The target is a CBS domain-containing protein from Thalassiosirophycidae.

Target sequence: MLVSGFMIPYDKVLKCEASSTVDEVLNLMTDWKVSCLVIVLDNKPTGIITKTDMCWCYRNKVPLDSQVGDIMPWTAGIKKVGCNVDRDSAAKFFEKNKVHHAVVVDDHDAPVGLISAMDIATEVAKDARAWPWNRSETGRVVPIH

Starting minibinder: QTEEELRREEHFAIIQIIKKIVKDLLKEAERIKEGLGDSDEDIEEEIEKAKELLQDFKEVIDDFENN

Predicted complex (target, then binder):
Amino acid sequence: MLVSGFMIPYDKVLKCEASSTVDEVLNLMTDWKVSCLVIVLDNKPTGIITKTDMCWCYRNKVPLDSQVGDIMPWTAGIKKVGCNVDRDSAAKFFEKNKVHHAVVVDDHDAPVGLISAMDIATEVAKDARAWPWNRSETGRVVPIH
Amino acid sequence: QTEEELRREEHFAIIQIIKKIVKDLLKEAERIKEGLGDSDEDIEEEIEKAKELLQDFKEVIDDFENN
Repeated sequence: MLVSGFMIPYDKVLKCEASSTVDEVLNLMTDWKVSCLVIVLDNKPTGIITKTDMCWCYRNKVPLDSQVGDIMPWTAGIKKVGCNVDRDSAAKFFEKNKVHHAVVVDDHDAPVGLISAMDIATEVAKDARAWPWNRSETGRVVPIH
Repeated sequence: QTEEELRREEHFAIIQIIKKIVKDLLKEAERIKEGLGDSDEDIEEEIEKAKELLQDFKEVIDDFENN
């Protein structure tokens, strides 16, 4: 199973500008019920901001009017996975890089989607329930949770 | 050793990797719940999903080790 079979298409991914404030991002996460946003600068994905990052901001007294582009240096850039990478390789990638989200890119480095570690785990669990006696071939697209 | 046995061992190794990731996701979700508030329905669903996945992986690992 390729990551393109269960990724969120990039046009469905919620995005914010690097100039967006912590307060605006938290409101977007709450209003749209998402756990992360892609930060864009000049229409290019430059980072991923998560509810974990919002908790970090809260614990560290980061002002709500702070711009997310100014606080995102604590993540080591954006992690990318090719759209033709299989699920198990993506799992190894997440474990190696200690990240829980990645932008999916095509052969031209253009963003085509977003994947989460939770979605990978969901797909692995579906196949694990069918293993060892059955193949797993149906219903691979799972919404991000 | 057969191709089936190799695929089984590779599958088991992936399950161990994913189980570790889900444990980390569960810890992270519990911290978010404590930090951002107890009324976030999405974080409660994420916690329950992670617990269900960990139970699923426990059952698969037990079956693998007993077969």

All the structures and binding effects described here are computed predictions, not laboratory measurements.

We begin with Asp42→Asn + Val60→Gln in the binder. Asp42 lies against the target's Lys33, and Val60 against its Ala128. Predicted affinity is essentially unchanged. Both new residues keep those partners, and Asn42 adds a hydrogen bond to the Lys33 backbone, to no evident benefit. The starting design remains the parent sequence, the best so far, on which the next round builds.

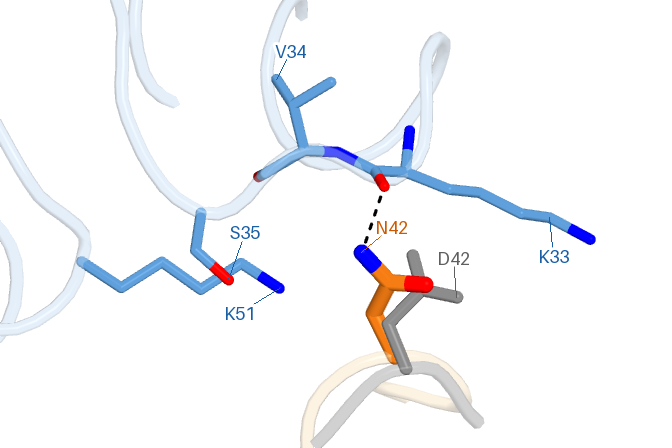
Asp42→Asn near target Lys33 and Lys51, with the old side chain gray, the new one orange and target residues blue. These views use one predicted model apiece and draw its polar contacts as dashes; the discussion ignores those that don't recur across predictions.

Round two is Glu46→Asp + Phe57→Ala, on the binder's second helix. Glu46 only grazes target Met118, while Phe57 covers the target's Ala121, Val124 and Ala125. Predicted affinity decreases, so we keep the parent sequence. Asp46 stays marginal, Ala57 makes no lasting contact, and binder Lys20 loses its salt bridge to target Glu95. Removing the ring probably leaves a hydrophobic patch poorly covered.

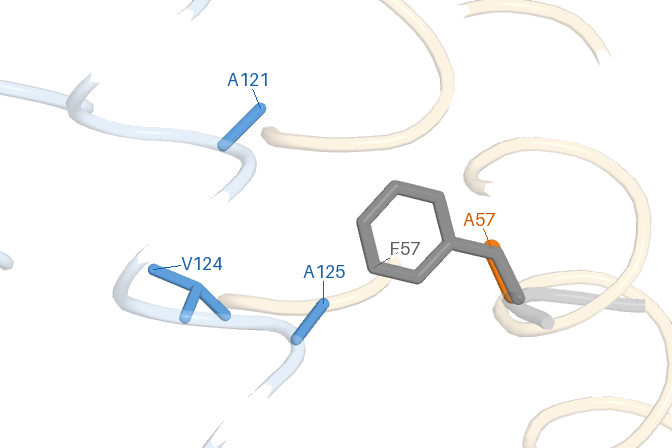
Phe57→Ala beside target Ala121, Val124 and Ala125.

On the first helix, we try Ile14→Thr + Ile21→Leu. Ile14 touches the target's Asp88 and Lys92, and Ile21 its Phe94 and Glu95. The pair lowers predicted affinity and is dropped. Thr14 retains only Asp88, while Leu21 keeps its neighbors and adds target Ala91. Altered packing along this target helix may be responsible, but we cannot separate the replacements.

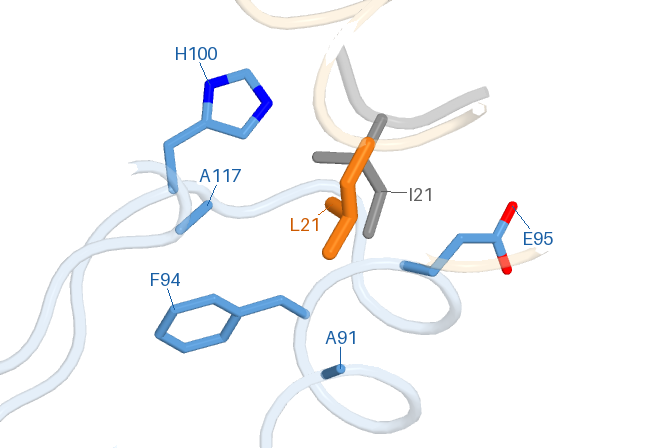
Ile21→Leu among target Ala91, Phe94 and Glu95.

Next comes Arg8→Lys + Glu28→Arg. Arg8 rests on target Trp131, and Glu28 hydrogen-bonds to the target's Thr52 and His100. Predicted affinity decreases sharply, and neither replacement is kept. The variant cannot be placed reliably on the target, so its contacts are unknown. A plausible cause is position 28, where a long, positive hydrogen-bond donor replaces a negative acceptor.

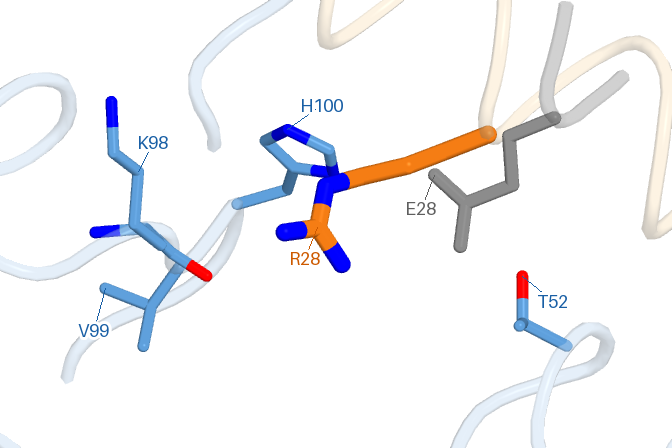
Glu28→Arg, laid onto the parent's pose, near target Thr52 and His100.

Round five combines Leu53→Tyr + Phe57→Ile. Leu53 touches target Ala121, at the edge of the patch under Phe57. The result is a decrease in predicted affinity, and the parent sequence stands. Tyr53 spreads over the target's Met118, Ala121, Thr122 and Ala125 and hydrogen-bonds to Thr122, but Ile57 loses its hold on the target. The loss at 57 may outweigh whatever tyrosine offers.

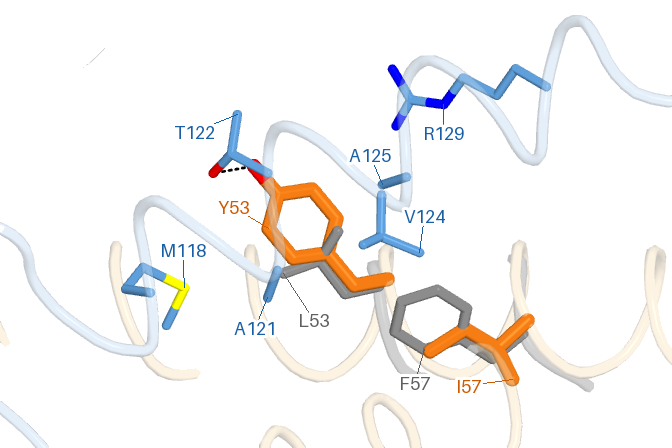
Leu53→Tyr + Phe57→Ile facing target Met118, Ala121, Thr122, Val124 and Ala125.

The same two residues, over target Ala121, Val124 and Ala125, now undergo Leu53→Phe + Phe57→His. Predicted affinity falls steeply, and we discard the pair. Phe53 reaches target Ala121 and Ala125, while His57 holds only Ala125. A smaller, more polar ring seems a poor substitute for Phe57 on this nonpolar surface.

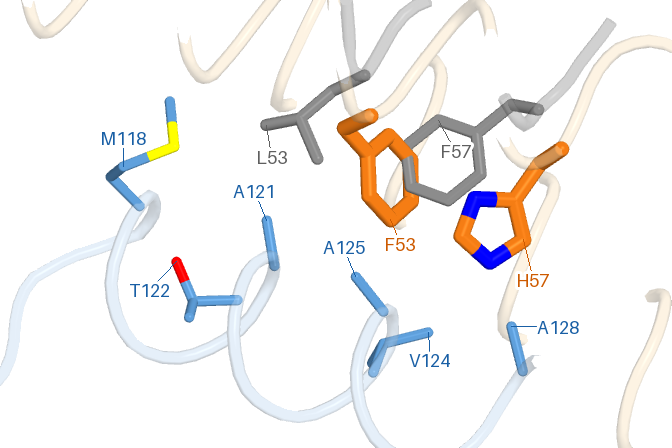
Leu53→Phe + Phe57→His over target Ala121, Val124 and Ala125.

In round seven we have Arg31→Ser + Glu45→Arg. Arg31 just brushes target Cys55, and Glu45 has no regular partner on the target. Predicted affinity holds about level, leaving the parent sequence in place. Neither new side chain engages the target, which probably explains the indifference.

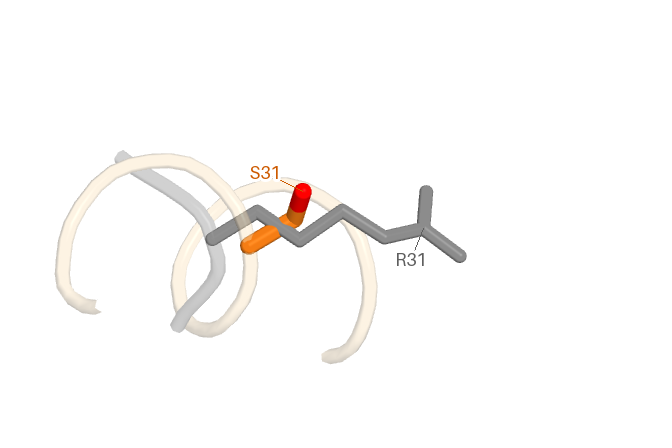
Arg31→Ser, with no target residue close enough to be drawn.

Now consider Ile14→His + Lys49→Leu. Ile14 sits against the target's Asp88 and Lys92, and Lys49 against its Thr122. There is a large decrease in predicted affinity, so both are set aside. His14 hydrogen-bonds to Asp88 but leaves Lys92, and Leu49 shifts to target Met118. These contacts do not readily explain so large a loss, but they show that a new hydrogen bond guarantees nothing.

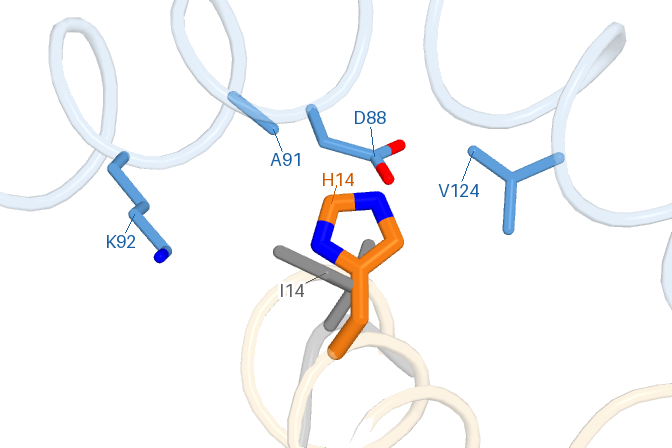
Ile14→His near target Asp88, Ala91 and Lys92.

Round nine brings Arg31→Trp + Glu59→Arg. Arg31 makes only that glancing contact with target Cys55, and Glu59 has no stable contact. Predicted affinity increases, and this becomes the parent sequence. Trp31 lies across the target's Thr52, Cys55, Trp56 and Arg59, whereas the binder's new Arg59 merely skims target Arg129. Binder Lys49 also gains a hydrogen bond to target Thr122. The broad indole ring, covering underused surface, is the likelier contributor, though it is not tested alone.

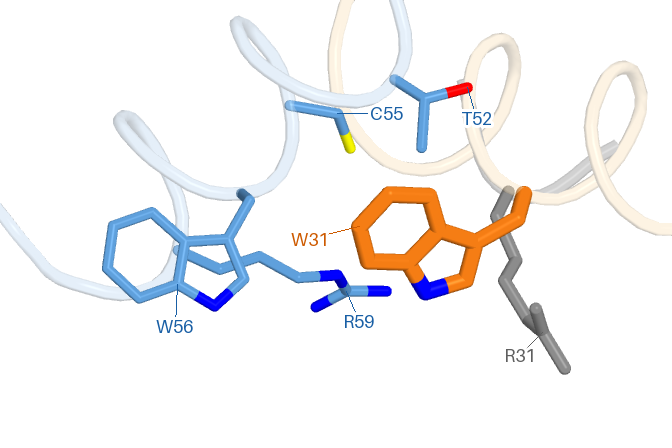
Arg31→Trp beside target Thr52, Cys55, Trp56 and Arg59.

From there we try Ile18→Ala + Leu53→Tyr. In the starting design, Ile18 touches the target's Ala91, Ala121 and Val124, and Leu53 shares Ala121. This pair raises predicted affinity, and both replacements are carried forward. Ala18 keeps only Val124, while Tyr53 again spans target Met118, Ala121, Thr122 and Ala125, with its hydrogen bond to Thr122. Unlike in round five, Phe57 is still present. The small alanine may also make room for tyrosine, so the two could be cooperating.

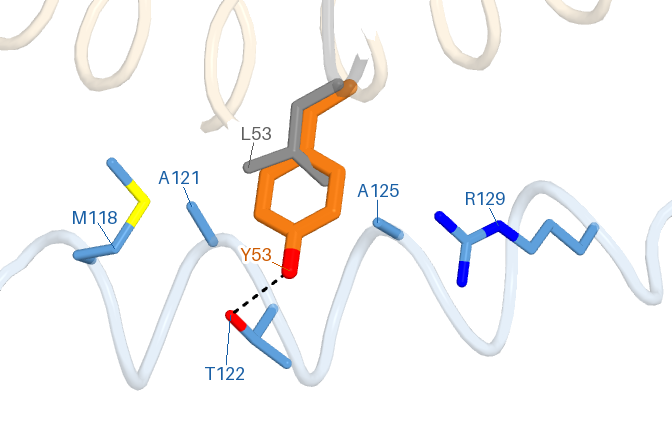
Leu53→Tyr against target Met118, Ala121, Thr122 and Ala125.

Round eleven is Trp31→Ser + Tyr53→Phe. Trp31 covers the target helix around Trp56, and Tyr53 the one around Thr122. Predicted affinity decreases greatly, so tryptophan and tyrosine stay. Ser31 hardly reaches target Arg59, and Phe53 preserves the ring contacts but lacks the hydroxyl that bonds to Thr122. Lost indole packing, the missing hydrogen bond or both could account for this.

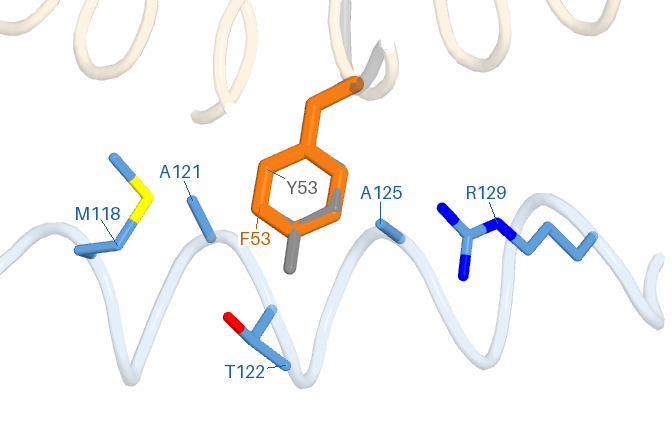
Tyr53→Phe near target Met118, Thr122 and Ala125.

We turn to Phe57→Ile + Phe64→Leu. Phe57 now contacts the target's Val124, Ala125 and Ala128, while Phe64 has no consistent partner. Predicted affinity goes down, and the parent sequence is retained. Ile57 touches only Ala125, although Leu64 picks up target Trp133. Every variant lacking Phe57 has fared worse, which suggests that its reach and flat hydrophobic face matter, even though each carries a second replacement.

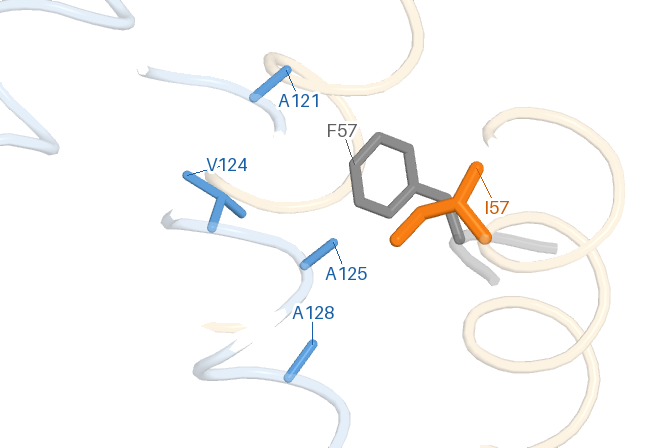
Phe57→Ile beside target Val124, Ala125 and Ala128.

Round thirteen pairs His11→Phe + Ile32→Val. His11 meets the target's Asp127 and Trp131, and Ile32 its Lys51 and Thr52. We see an increase in predicted affinity, and both enter the parent sequence. Phe11 keeps the old partners and adds target Trp133, while Val32 touches the same residues as before. A nonpolar ring plausibly suits this loop's tryptophans better than histidine does, though valine may contribute too.

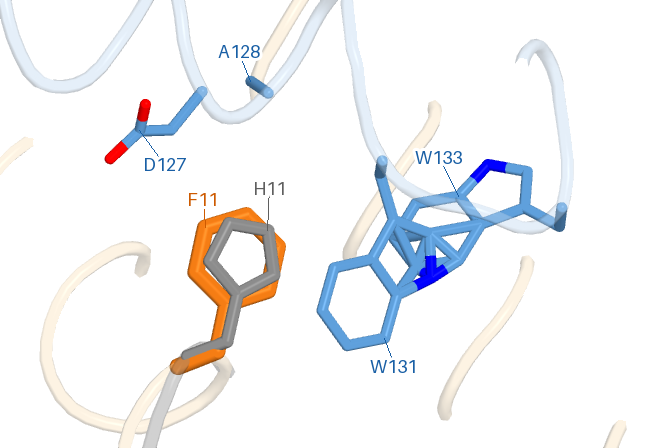
His11→Phe among target Asp127, Trp131 and Trp133.

Next is Ile21→Leu + Asp24→Ser. Here Ile21 contacts the target's Ala91, Glu95 and Ala117, and Asp24 hydrogen-bonds to its His100. Predicted affinity scarcely moves, and neither is adopted. Leu21 trades Ala117 for target Phe94, and Ser24 maintains the hydrogen bond, so each seems to do much the same job as its predecessor.

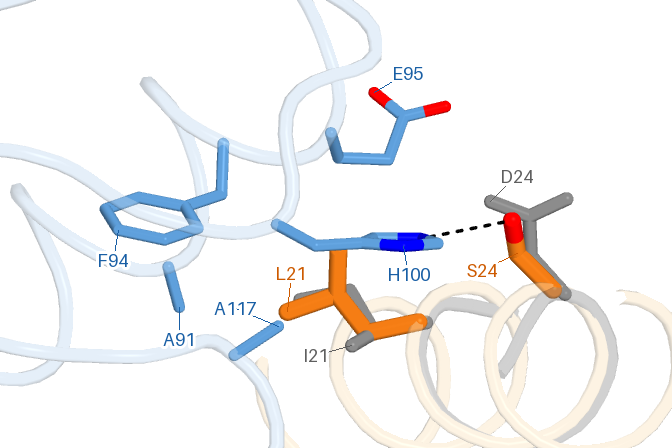
Ile21→Leu + Asp24→Ser near target Phe94, Glu95, His100 and Ala117.

Round fifteen tests Arg8→Gln + Lys20→Arg. Arg8 leans on target Trp131, and Lys20 on target Glu95. With predicted affinity about the same, the parent sequence stays. Gln8 still meets Trp131, and Arg20 forms a salt bridge with Glu95. Such a bridge may do little more than repay the cost of taking charges out of water.

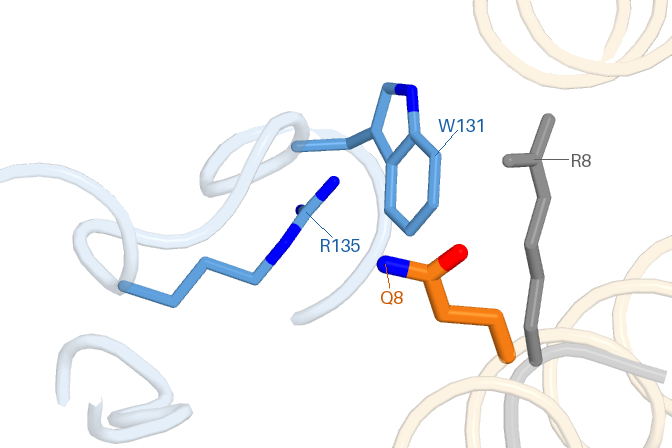
Arg8→Gln beside target Trp131 and Arg135.

Then we try Ile14→Thr + Asp42→Glu. Ile14 touches target Asp88, and Asp42 target Lys33. No clear change in predicted affinity follows, and the pair is not kept. Thr14 hydrogen-bonds to Asp88 and reaches target Val124. Glu42 moves to the target's Val34 and Ser35, bonding to the Ser35 backbone and forming a salt bridge with target Lys51. Again, extra polar contacts seem to offer little net gain.

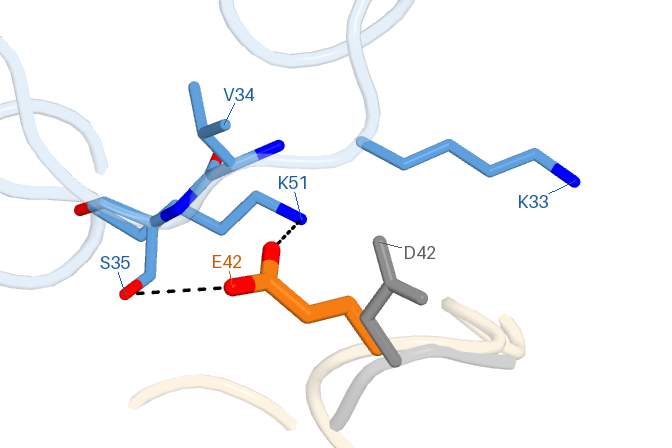
Asp42→Glu near target Lys33, Val34, Ser35 and Lys51.

The best design overall is therefore the one from round thirteen, carrying His11→Phe + Ile18→Ala + Arg31→Trp + Ile32→Val + Leu53→Tyr + Glu59→Arg. Its predicted affinity is far higher than that of the starting design, and its interface is modelled with confidence.

Final sequence: QTEEELRREEFFAIIQIAKKIVKDLLKEAEWVKEGLGDSDEDIEEEIEKAKEYLQDFKRVIDDFENN

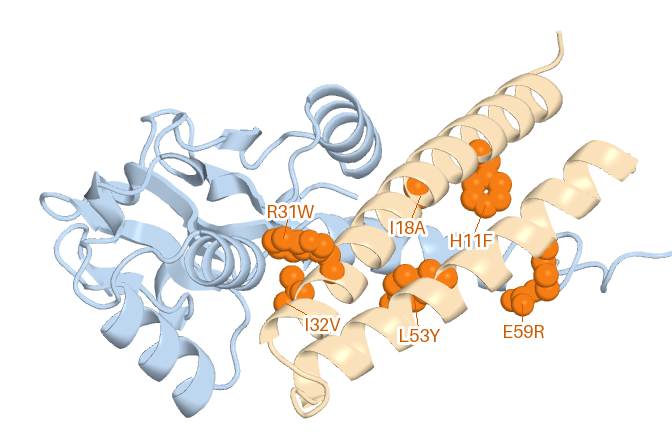
The whole final complex, with the target pale blue, the binder pale orange and side chains that differ from the start as orange spheres.

So what does this target want? The predictions favor large aromatic side chains on the binder: Trp31 across the target's Thr52, Cys55, Trp56 and Arg59; Tyr53 along its Met118 to Ala125 stretch, with a hydroxyl for Thr122; Phe57 over its Val124, Ala125 and Ala128; and Phe11 against its Trp131 and Trp133. Between these, the binder's Ile17, Ile21 and Leu25 supply aliphatic packing, and a small residue at 18 goes well with Tyr53. Binder Glu28 provides hydrogen bonds to target Thr52 and His100. Because replacements come in pairs, these individual roles remain inferences.

The predictions argue against smaller or more polar residues at binder position 57, and against giving up Trp31 and the Tyr53 hydroxyl together. They also disfavor the variant that reverses the charge at 28, and His14 combined with Leu49. Thr14 and Leu21 are each tolerated in later parent sequences, yet fare worse together in the starting one. Extra hydrogen bonds or salt bridges from positions 14, 20 and 42 bring no clear predicted gain. What the predictions favor most is broad, well-fitted aromatic coverage, with the polar contacts of Glu28 left intact.